Substitutions in an antibody Fv against an IS110 family transposase

The target was an IS110 family transposase from Hyphomicrobiales, possibly just one domain of it.

Target sequence: MPRTSPSRLARDLTPVHSHAAAVDIGATMHVAAVSPRCDPEPVRTFGTFTGDLQRLADWFEPCRVATVALEATGVSWIPLYEVLTQRGFAVS

Starting Fv, with heavy chain (HC) and light chain (LC) each numbered sequentially: VH: EVQLQESGPSLVKPSQTLSLTCSVTGDSINIKYLNWIRKFPGNKLEYMGYISRYGYTRYNPSLKSRISITRDTSKNQYYLQLNSVTTEDTATYYCARSLRNFILDYWGQGTTLTVSS VL: DVLMTQTPLSLPVSLGDQASISCRSSQSFVSEYDNYFLEWYLQKPGQSPKLLIYKASNRFSGVPDRFSGSGSGTDFTLKISRVEAEDLGVYYCFQTIYYPFTFGAGTKLELK

In silico complex, binder last:
């Protein structure tokens, strides 16, 4: 199981930053969350292949995401970090 | 320059599926998001959804159970499918391109679809 | 859904008049950055909609300088300093910061 549930991740983002997003990095899937102000379905799951990471960014961009927090252990976050930074997001 | 043109049937019966095509000519490499918009009788516009360059689709929640947007990259064509139509789906349908900021700078001519028994 | 309320719905004018069209959002564009996601389109009779103003106040390429956009928060305005015959048609505001993206109901600019 991921360390942070999708519902908890979404709730953590909502009170503070409408332009912030978070991703819980998994080996086989990523769970991404935006502010509920940005999308009525603010938690979504993406695959881990390069095309899936580009599609995750294609959701974040029209949601007007500016900053992204990644939660992971190990090095499985690196491909998503590279895609998001190439697409112009600030990743922490 | 990018040019877009919608095509499809002008009449569909209730409960059937509407299927429209948006054909893209010119510089198709400059489409990041292909959007569908419709105009109802009485001039109301409704944003329907988009498909991205990488195939991600996002739909207006009011249409989510009925709408599908797809693409054939080899033909530079985009497709709108709307299931279980009613007379309330009678509208002029447009495709429009946008870049990352969702400014709709190129629109097709529109195609009018009537849903009638 | 965010409602974009346009007033008036019909605006009869004489050529040469100044025209002003209002667009009010049911949700505030909270930050100055959010105002970048408000556009104006014109649909002339028999044509598809065309972009006039982006980022609330920037004229799109080829748009005459008699068109100007302004506003922030909940209230946005499009002004035409001297109406010409080619300006007639239906004007729409469009917001792309809240999903689904929404258009105003339109303002028809027409001759008296």
């Amino acid at each position: 199981m991921p360390r942070t549930s999708p519902s908890r991740l979404a709730r953590d983002l909502t009170p503070v930053h409408s332009h912030a997003a978070a991703v819980d990095i998994g080996a086989t899937m990523h769970v991404a969350a935006v502010s509920p102000r940005c999308d009525p379905e603010p938690v979504r799951t993406f695959g881990t292949f390069t095309g899936d990471l580009q599609r995750l960014a294609d959701w974040f961009e029209p949601c007007r995401v500016a900053t992204v927090a990644l939660e992971a252990t190990g090095v499985s976050w690196i491909p998503l970090y590279e895609v998001l930074t190439q697409r112009g997001f600030a990743v922490s | 320059e990018v040019q877009l043109q919608e095509s499809g049937p002008s009449l569909v019966k209730p409960s059937q599926t509407l299927s429209l095509t948006c054909s893209v000519t010119g510089d198709s490499i400059n489409i990041k998001y292909l959007n569908w918009i419709r105009k109802f009788p009485g001039n109301k516009l409704e944003y329907m959804g988009y498909i991205s360059r990488y195939g991600y689709t996002r739909y207006n929640p009011s249409l989510k159970s009925r709408i599908s947007i797809t693409r054939d990259t080899s033909k530079n064509q985009y497709y709108l499918q709307l299931n279980s139509v009613t007379t309330e789906d009678t509208a002029t349908y447009y495709c429009a391109r946008s870049l990352r900021n969702f400014i709709l700078d190129y629109w097709g001519q529109g195609t009018t679809l009537t849903v009638s028994s | 859904d965010v409602l974009m309320t346009q007033t008036p719905l019909s605006l009869p004018v004489s050529l040469g008049d100044q025209a002003s069209i209002s667009c009010r959002s049911s949700q505030s564009f909270v930050s100055e950055y959010d105002n970048y996601f408000l556009e104006w389109y014109l649909q002339k009779p028999g044509q598809s909609p065309k972009l006039l103003i982006y980022k609330a106040s920037n004229r799109f390429s080829g748009v005459p300088d008699r068109f100007s956009g302004s506003g922030s928060g909940t209230d946005f305005t499009l002004k035409i300093s001297r109406v010409e015959a080619e300006d007639l048609g239906v004007y729409y505001c469009f917001q792309t910061i809240y999903y689904p993206f929404t258009f105003g109901a339109g303002t028809k600019l027409e001759l008296k």

Every structure and outcome here reflects a model's prediction of the interface, and none was measured in a laboratory.

The first trial combined LC T96->V and LC Y98->D in CDR-L3. Against the target, this variant was predicted to perform far worse than the working design, at this point the starting Fv. LC T96 had hydrogen bonded to target R64 through both backbone and side chain, and valine, lacking a hydroxyl, kept only the backbone bond. LC Y98 had lain against target R37 and hydrogen bonded to it, whereas aspartate formed a salt bridge. Hydrogen bonds from HC R100 to target R64 and LC D34 to target H19 also disappeared. The new charge pair apparently could not repay these losses, and neither substitution was kept.

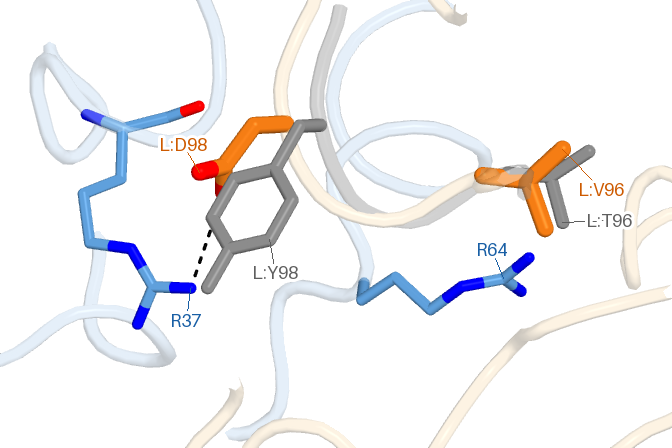
LC T96->V and LC Y98->D with target R37 and R64, showing old side chains in gray, new ones in orange and target residues in blue. Here and below, any dashes link polar atoms that lie close in one sampled model; the discussion ignores those that don't recur across predictions.

With HC Y56->L in CDR-H2 and LC Y33->H in CDR-L1, the target was expected to find the Fv an essentially unchanged partner. Leucine gave up the tyrosine's hydrogen bond to target R44 but still covered target F46, R55, D58 and W59, suggesting that this patch did not require a ring. The histidine only grazed target H19, where LC Y33 had rested. Elsewhere, hydrogen bonds were both gained and lost. The working design stayed as it was.

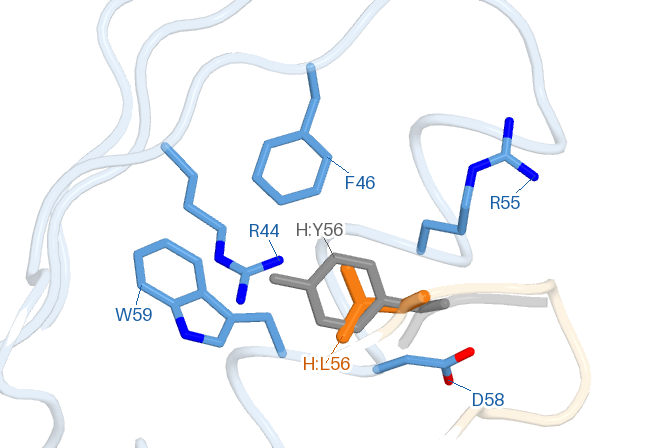
HC Y56->L with target R44, F46, R55, D58 and W59.

Taken alone, HC R58->N in CDR-H2 was predicted to bind the target more tightly than the working design. The arginine had formed a salt bridge with target D39, bonded to the backbone of target C38 and leaned on target W59, but it also held a positive charge near target R44. Asparagine, a neutral donor and acceptor, hydrogen bonded to both target D39 and R44, probably relieving that repulsion. LC Y99 gained a backbone-to-backbone bond with target C38, and HC P61 met target P40. HC Y33 bonded to the backbone of target D58 as HC Y50 let go of it. This variant became the working design.

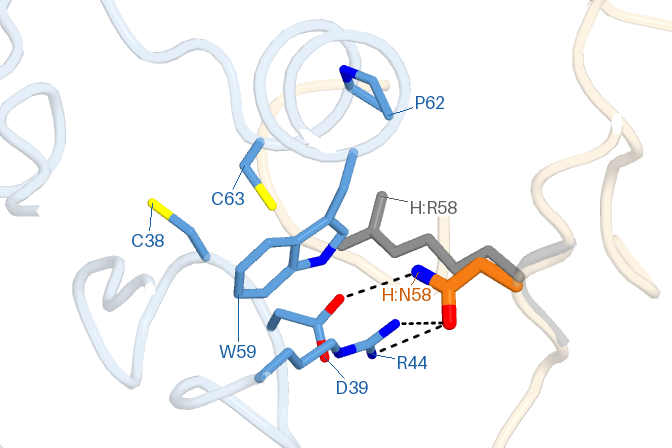
HC R58->N with target C38, D39, R44, W59, P62 and C63.

It seemed from the prediction that HC S52->D with HC N58->D, both in CDR-H2, left affinity far lower. No reliable binding arrangement emerged, so the new contacts could not be read. HC S52 had fitted against target D58 and hydrogen bonded to it, while HC N58 had bonded to target D39. Each new aspartate would plausibly have faced another negative charge. Both were discarded.

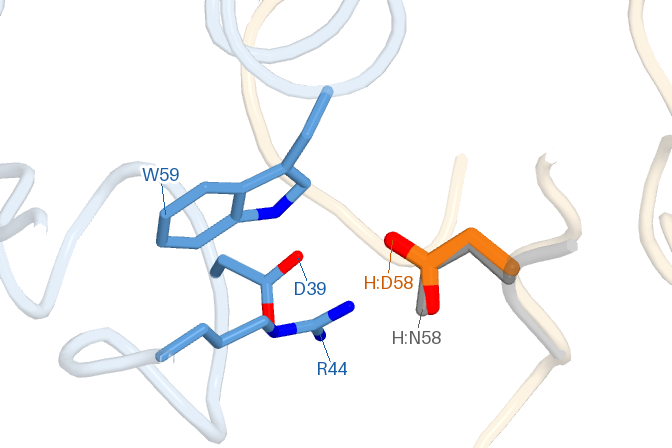
HC N58->D, laid onto the earlier design's pose, with target D39, R44 and W59.

The variant pairing HC S52->R with HC N58->D was predicted to perform far worse than the working design. Again, the model could not place the Fv with confidence. Arginine complemented target D58 in charge but may have been too large for the serine's space. Since the aspartate at HC position 58 recurred, it could also have accounted for both results. This pair was dropped too.

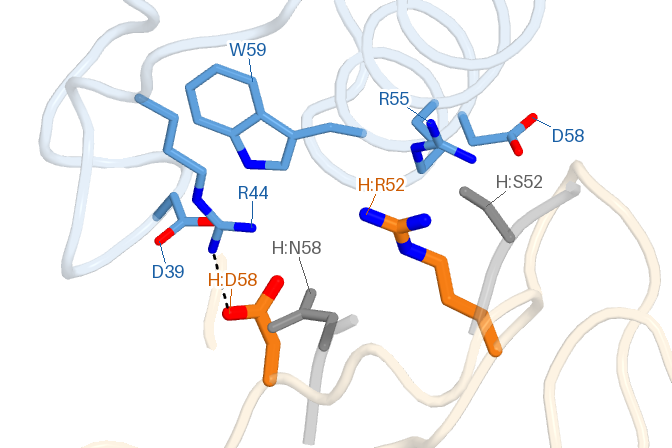
HC N58->D and HC S52->R with target D39, R44, R55, D58 and W59.

Engineering in HC Y56->Q in CDR-H2 and HC R100->E in CDR-H3 gave the target a tighter partner, as modelled. Glutamine lost the tyrosine's hydrogen bond to target R44, kept its packing on target F46, R55 and W59, and regained a contact with target D58 that the starting Fv had made. Glutamate surrendered the arginine's salt bridge to target E61 and its bond to the backbone of target R87, yet still lay against target E61 and bonded through its own backbone to target R64. HC Y33 gained packing on target E61. These contacts did not readily explain the improvement, and neither substitution could be credited alone. Both joined HC N58 in the working design.

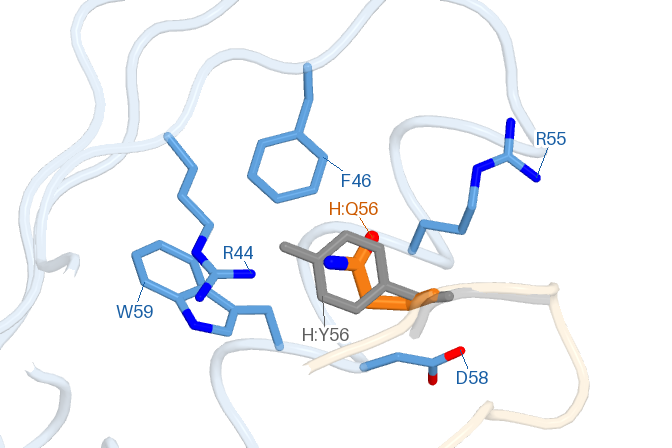
HC Y56->Q with target R44, F46, R55, D58 and W59.

Taken together, HC N58->Q and LC F37->Y, the latter in CDR-L1, were expected to bind the target less tightly than the working design. Glutamine, one methylene longer than asparagine, kept the bond to target D39 but missed target R44. The tyrosine rested on target R64 as phenylalanine had. HC Y33 lost its packing on target E61 and P62, and HC Q56 slipped off target F46. The longer amide may have disturbed its neighbors, although the tyrosine could have contributed. Neither was retained.

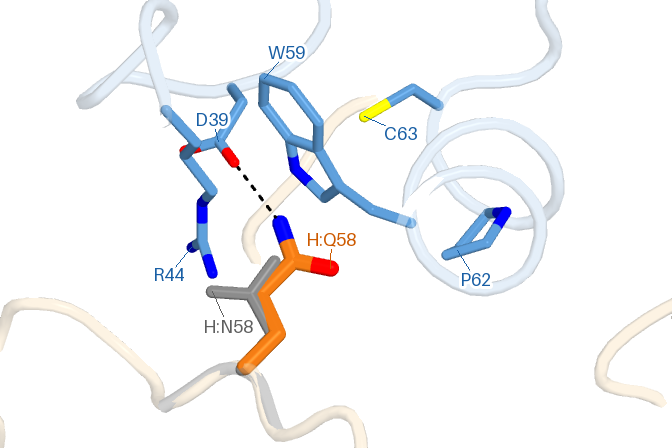
HC N58->Q with target D39, R44, W59, P62 and C63.

HC N101->T in CDR-H3 appeared to leave computed affinity about where it was. Both residues hydrogen bonded to target R64 through their backbone, which probably explained why the side chain mattered little. The working design kept asparagine.

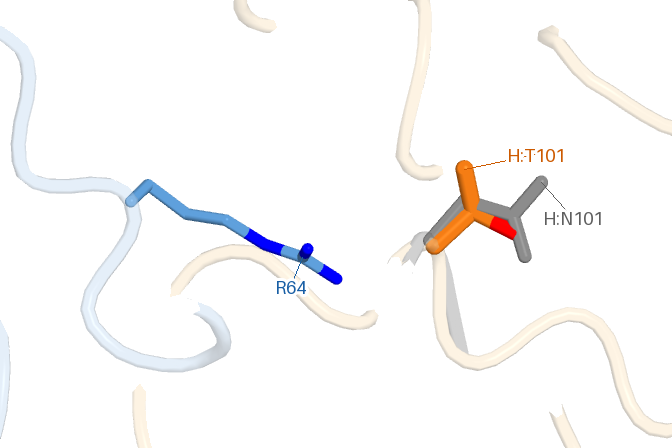
HC N101->T with target R64.

Against the target, the HC Y54->F variant in CDR-H2 was predicted to perform on par with the working design. Both rings lay on target Q54 and D58, and the backbone bond to target R55 persisted. The hydroxyl thus seemed dispensable, but with nothing gained, tyrosine stayed.

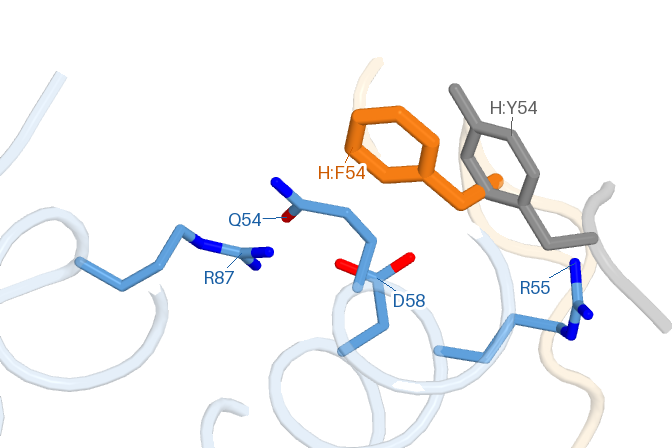
HC Y54->F with target Q54, R55, D58 and R87.

With HC S52->W and the reversion HC E100->R, the target was expected to find the Fv a far looser partner. The model settled on no dependable pose. Arginine at HC position 100 had been compatible with a well-defined complex earlier, so suspicion fell mainly on tryptophan, whose bulky indole replaced a small hydroxyl nestled against target D58. The variant was set aside.

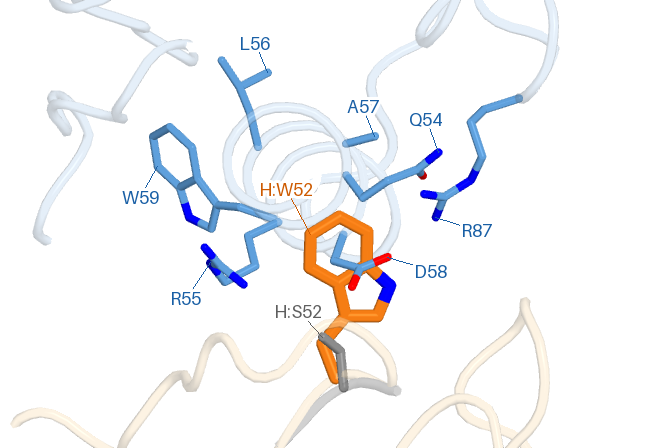
HC S52->W, laid onto the earlier design's pose, with target Q54, R55, L56, A57, D58, W59 and R87.

On its own, LC P100->W in CDR-L3 was predicted to bind less tightly than the working design. The proline had rested on target P40, while tryptophan found no lasting contact. Neighboring LC Y99 now touched target C38 but lost its backbone bond to it. Proline restricts backbone motion and may have held the loop in shape for that bond, so the added bulk brought no benefit. It was not carried forward.

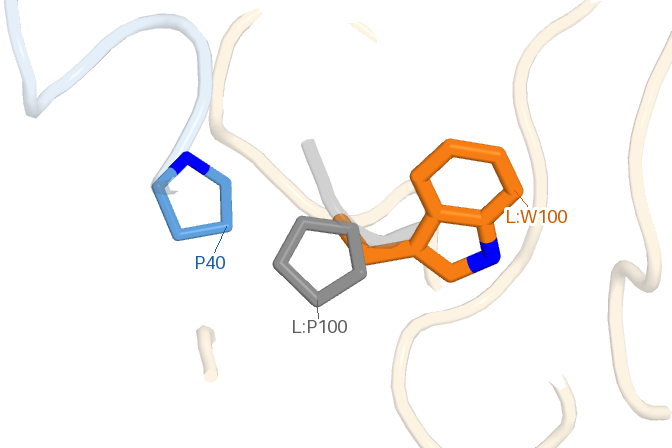
LC P100->W with target P40.

The modelling suggested that HC S52->M with LC Y99->Q in CDR-L3 left affinity far lower. No trustworthy complex was obtained. Methionine removed the hydroxyl that had bonded to target D58, and glutamine removed a ring that had covered target D39 and P40. Acidic, basic, aromatic and aliphatic replacements of HC S52 had now all accompanied a lost pose, though always with a second substitution. The working design was unchanged.

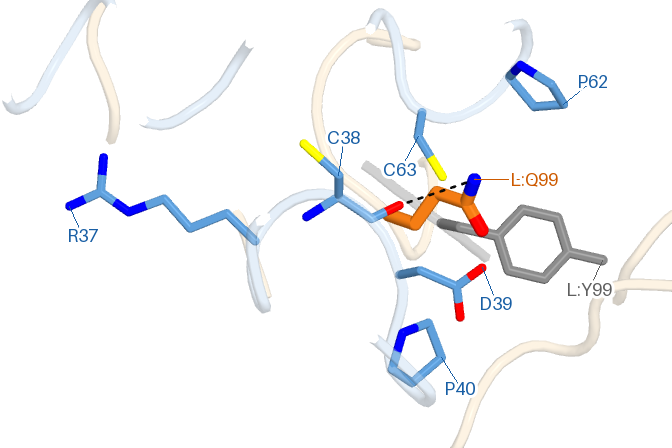
LC Y99->Q with target R37, C38, D39, P40, P62 and C63.

The HC Q56->M variant was predicted to perform about as well as the working design. Methionine covered target F46, R55, D58 and W59 just as glutamine did. An uncharged side chain with enough reach apparently sufficed, whether polar or not. Glutamine remained.

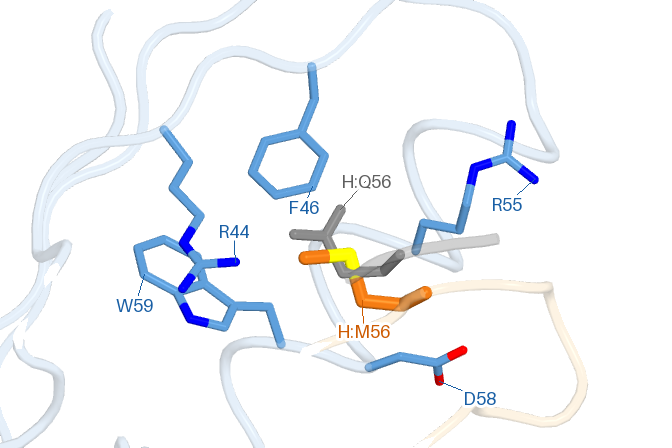
HC Q56->M with target R44, F46, R55, D58 and W59.

Introducing HC Y54->Q and LC F37->N gave the target a looser partner in the prediction. The glutamine still touched target Q54 and D58 and kept the backbone bond to target R55, and the asparagine still met target R64. However, HC E100 lost its backbone bond to target R64. The direct contacts explained little, though two small amides may have packed less well than two broad rings. Both were rejected.

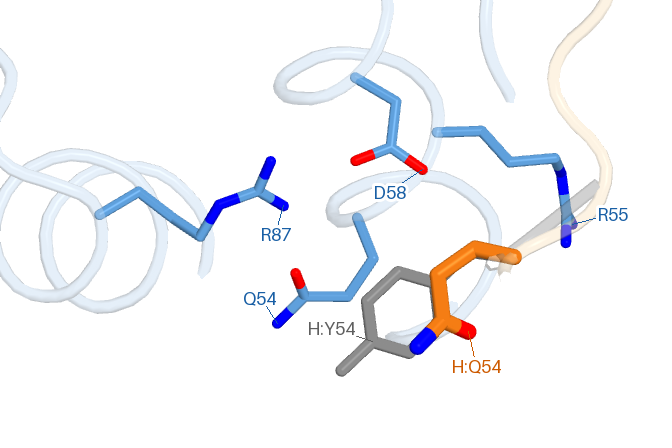
HC Y54->Q with target Q54, R55, D58 and R87.

Together, HC Q56->S and LC F37->D were expected to bind far less tightly than the working design. Serine bonded to the backbone of target R55 and touched that residue, but no longer reached target F46, D58 or W59. Aspartate replaced the ring's packing on target R64 with a salt bridge. HC Y33 lost packing on target D58 and E61, and HC E100 lost its bond to target R64. New polar contacts seemingly failed to compensate for lost packing, and the pair was not kept.

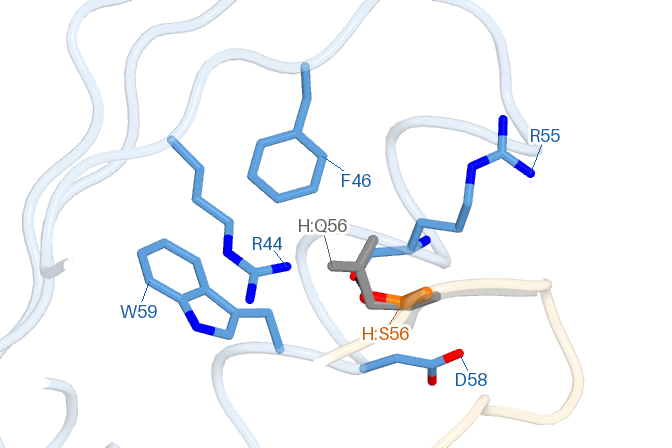
HC Q56->S with target R44, F46, R55, D58 and W59.

By itself, HC Q56->E appeared to leave predicted affinity far lower. The Fv shifted on the target, and glutamate abandoned the patch around target F46 and W59 for a salt bridge with target R64. HC Y33 lost packing on target D58 and E61, and HC Y54 lost its backbone bond to target R55. Glutamate and glutamine are nearly the same size, so charge was the likely cause, perhaps through repulsion from target D58. Glutamine was retained.

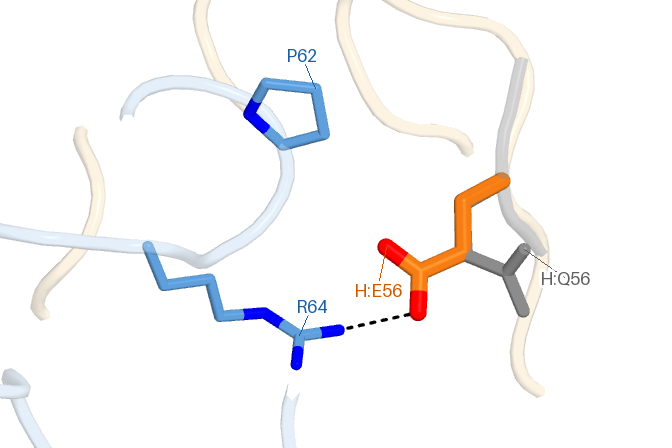
HC Q56->E, with the old binder laid onto the new pose, near target P62 and R64.

The variant carrying HC F102->Y in CDR-H3 and LC T96->G was predicted to perform on par with the working design. The tyrosine did not hold the phenylalanine's contact with target P62, and glycine kept only the backbone bond to target R64. HC E100 and HC N101 lost their bonds to target R64, and HC E100 left target E61, which gained a salt bridge with HC K32. That may have offset the losses, but the contacts did not fully explain the tie. It did suggest that the LC T96 hydroxyl was not essential. Neither substitution was adopted.

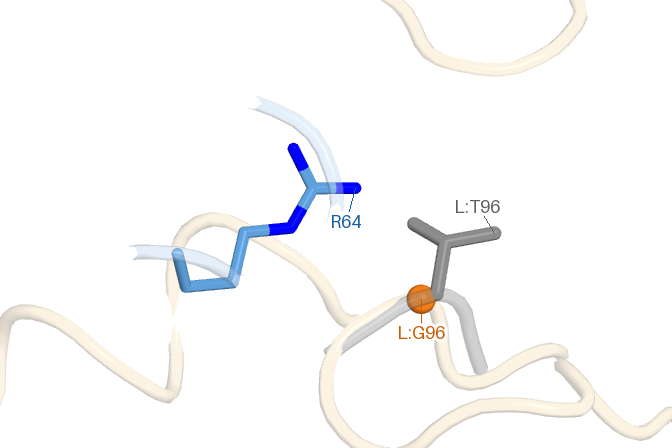
LC T96->G with target R64.

With HC Y54->L and HC N58->S, the target was expected to find the Fv a far looser partner. Leucine touched target Q54 and R55 but lost the packing on target D58 and the backbone bond to target R55. Serine preserved hydrogen bonds to both target D39 and R44, which hinted that the leucine was the costlier change. HC K32 paired with target E61 but approached the like-charged target R87, and LC Q27 bonded to target R37. Meanwhile HC Y33 left target P62, and HC E100 lost its contacts with target E61 and R64. The pair was discarded.

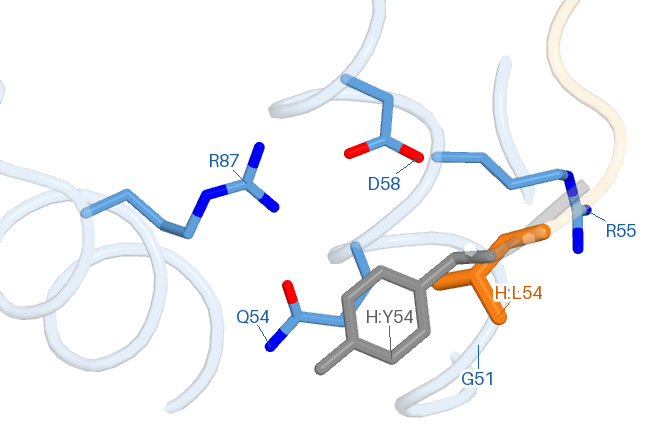
HC Y54->L with target G51, Q54, R55, D58 and R87.

The best design overall was therefore the working design carrying HC Y56->Q, HC R58->N and HC R100->E. It was predicted to bind better than the starting Fv, with a confidently modelled interface.

Final sequence: VH: EVQLQESGPSLVKPSQTLSLTCSVTGDSINIKYLNWIRKFPGNKLEYMGYISRYGQTNYNPSLKSRISITRDTSKNQYYLQLNSVTTEDTATYYCARSLENFILDYWGQGTTLTVSS VL: DVLMTQTPLSLPVSLGDQASISCRSSQSFVSEYDNYFLEWYLQKPGQSPKLLIYKASNRFSGVPDRFSGSGSGTDFTLKISRVEAEDLGVYYCFQTIYYPFTFGAGTKLELK

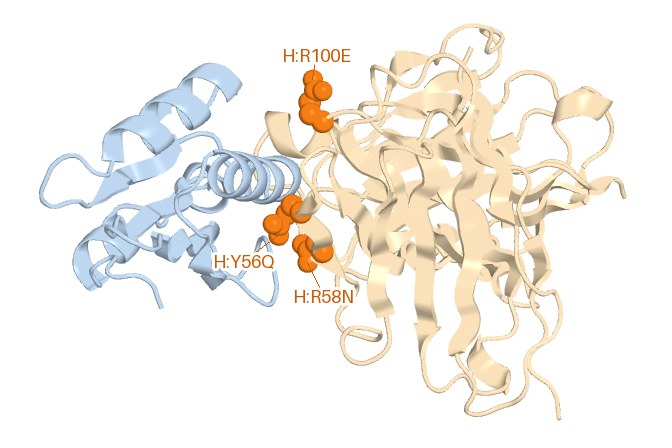
The final complex, with the target in pale blue, the binder in pale orange and side chains differing from the start as orange spheres.

The predictions favored a binder that fitted closely along the target helix from Q54 to P62, chiefly through CDR-H2 and HC Y33. They favored a small hydroxyl at HC position 52 against target D58, an aromatic ring at HC position 54, and an uncharged side chain at HC position 56 long enough to cover target F46 and W59. The clearest single gain came from asparagine at HC position 58, bridging target D39 and R44. Glutamate at HC position 100 was favored only in combination with HC Q56.

On the target's loops, the predictions favored keeping LC Y98 on target R37, LC Y99 and LC P100 along target C38 to P40, and LC F37 on target R64. CDR-H3 and CDR-L3 held target R64 largely through backbone bonds, which left some freedom at HC position 101. The changes to avoid were a negative charge at HC position 56, bulk at LC position 100 and, on the evidence of paired substitutions, replacing HC S52, putting aspartate at HC position 58, or trading an aromatic contact for a salt bridge to a target arginine.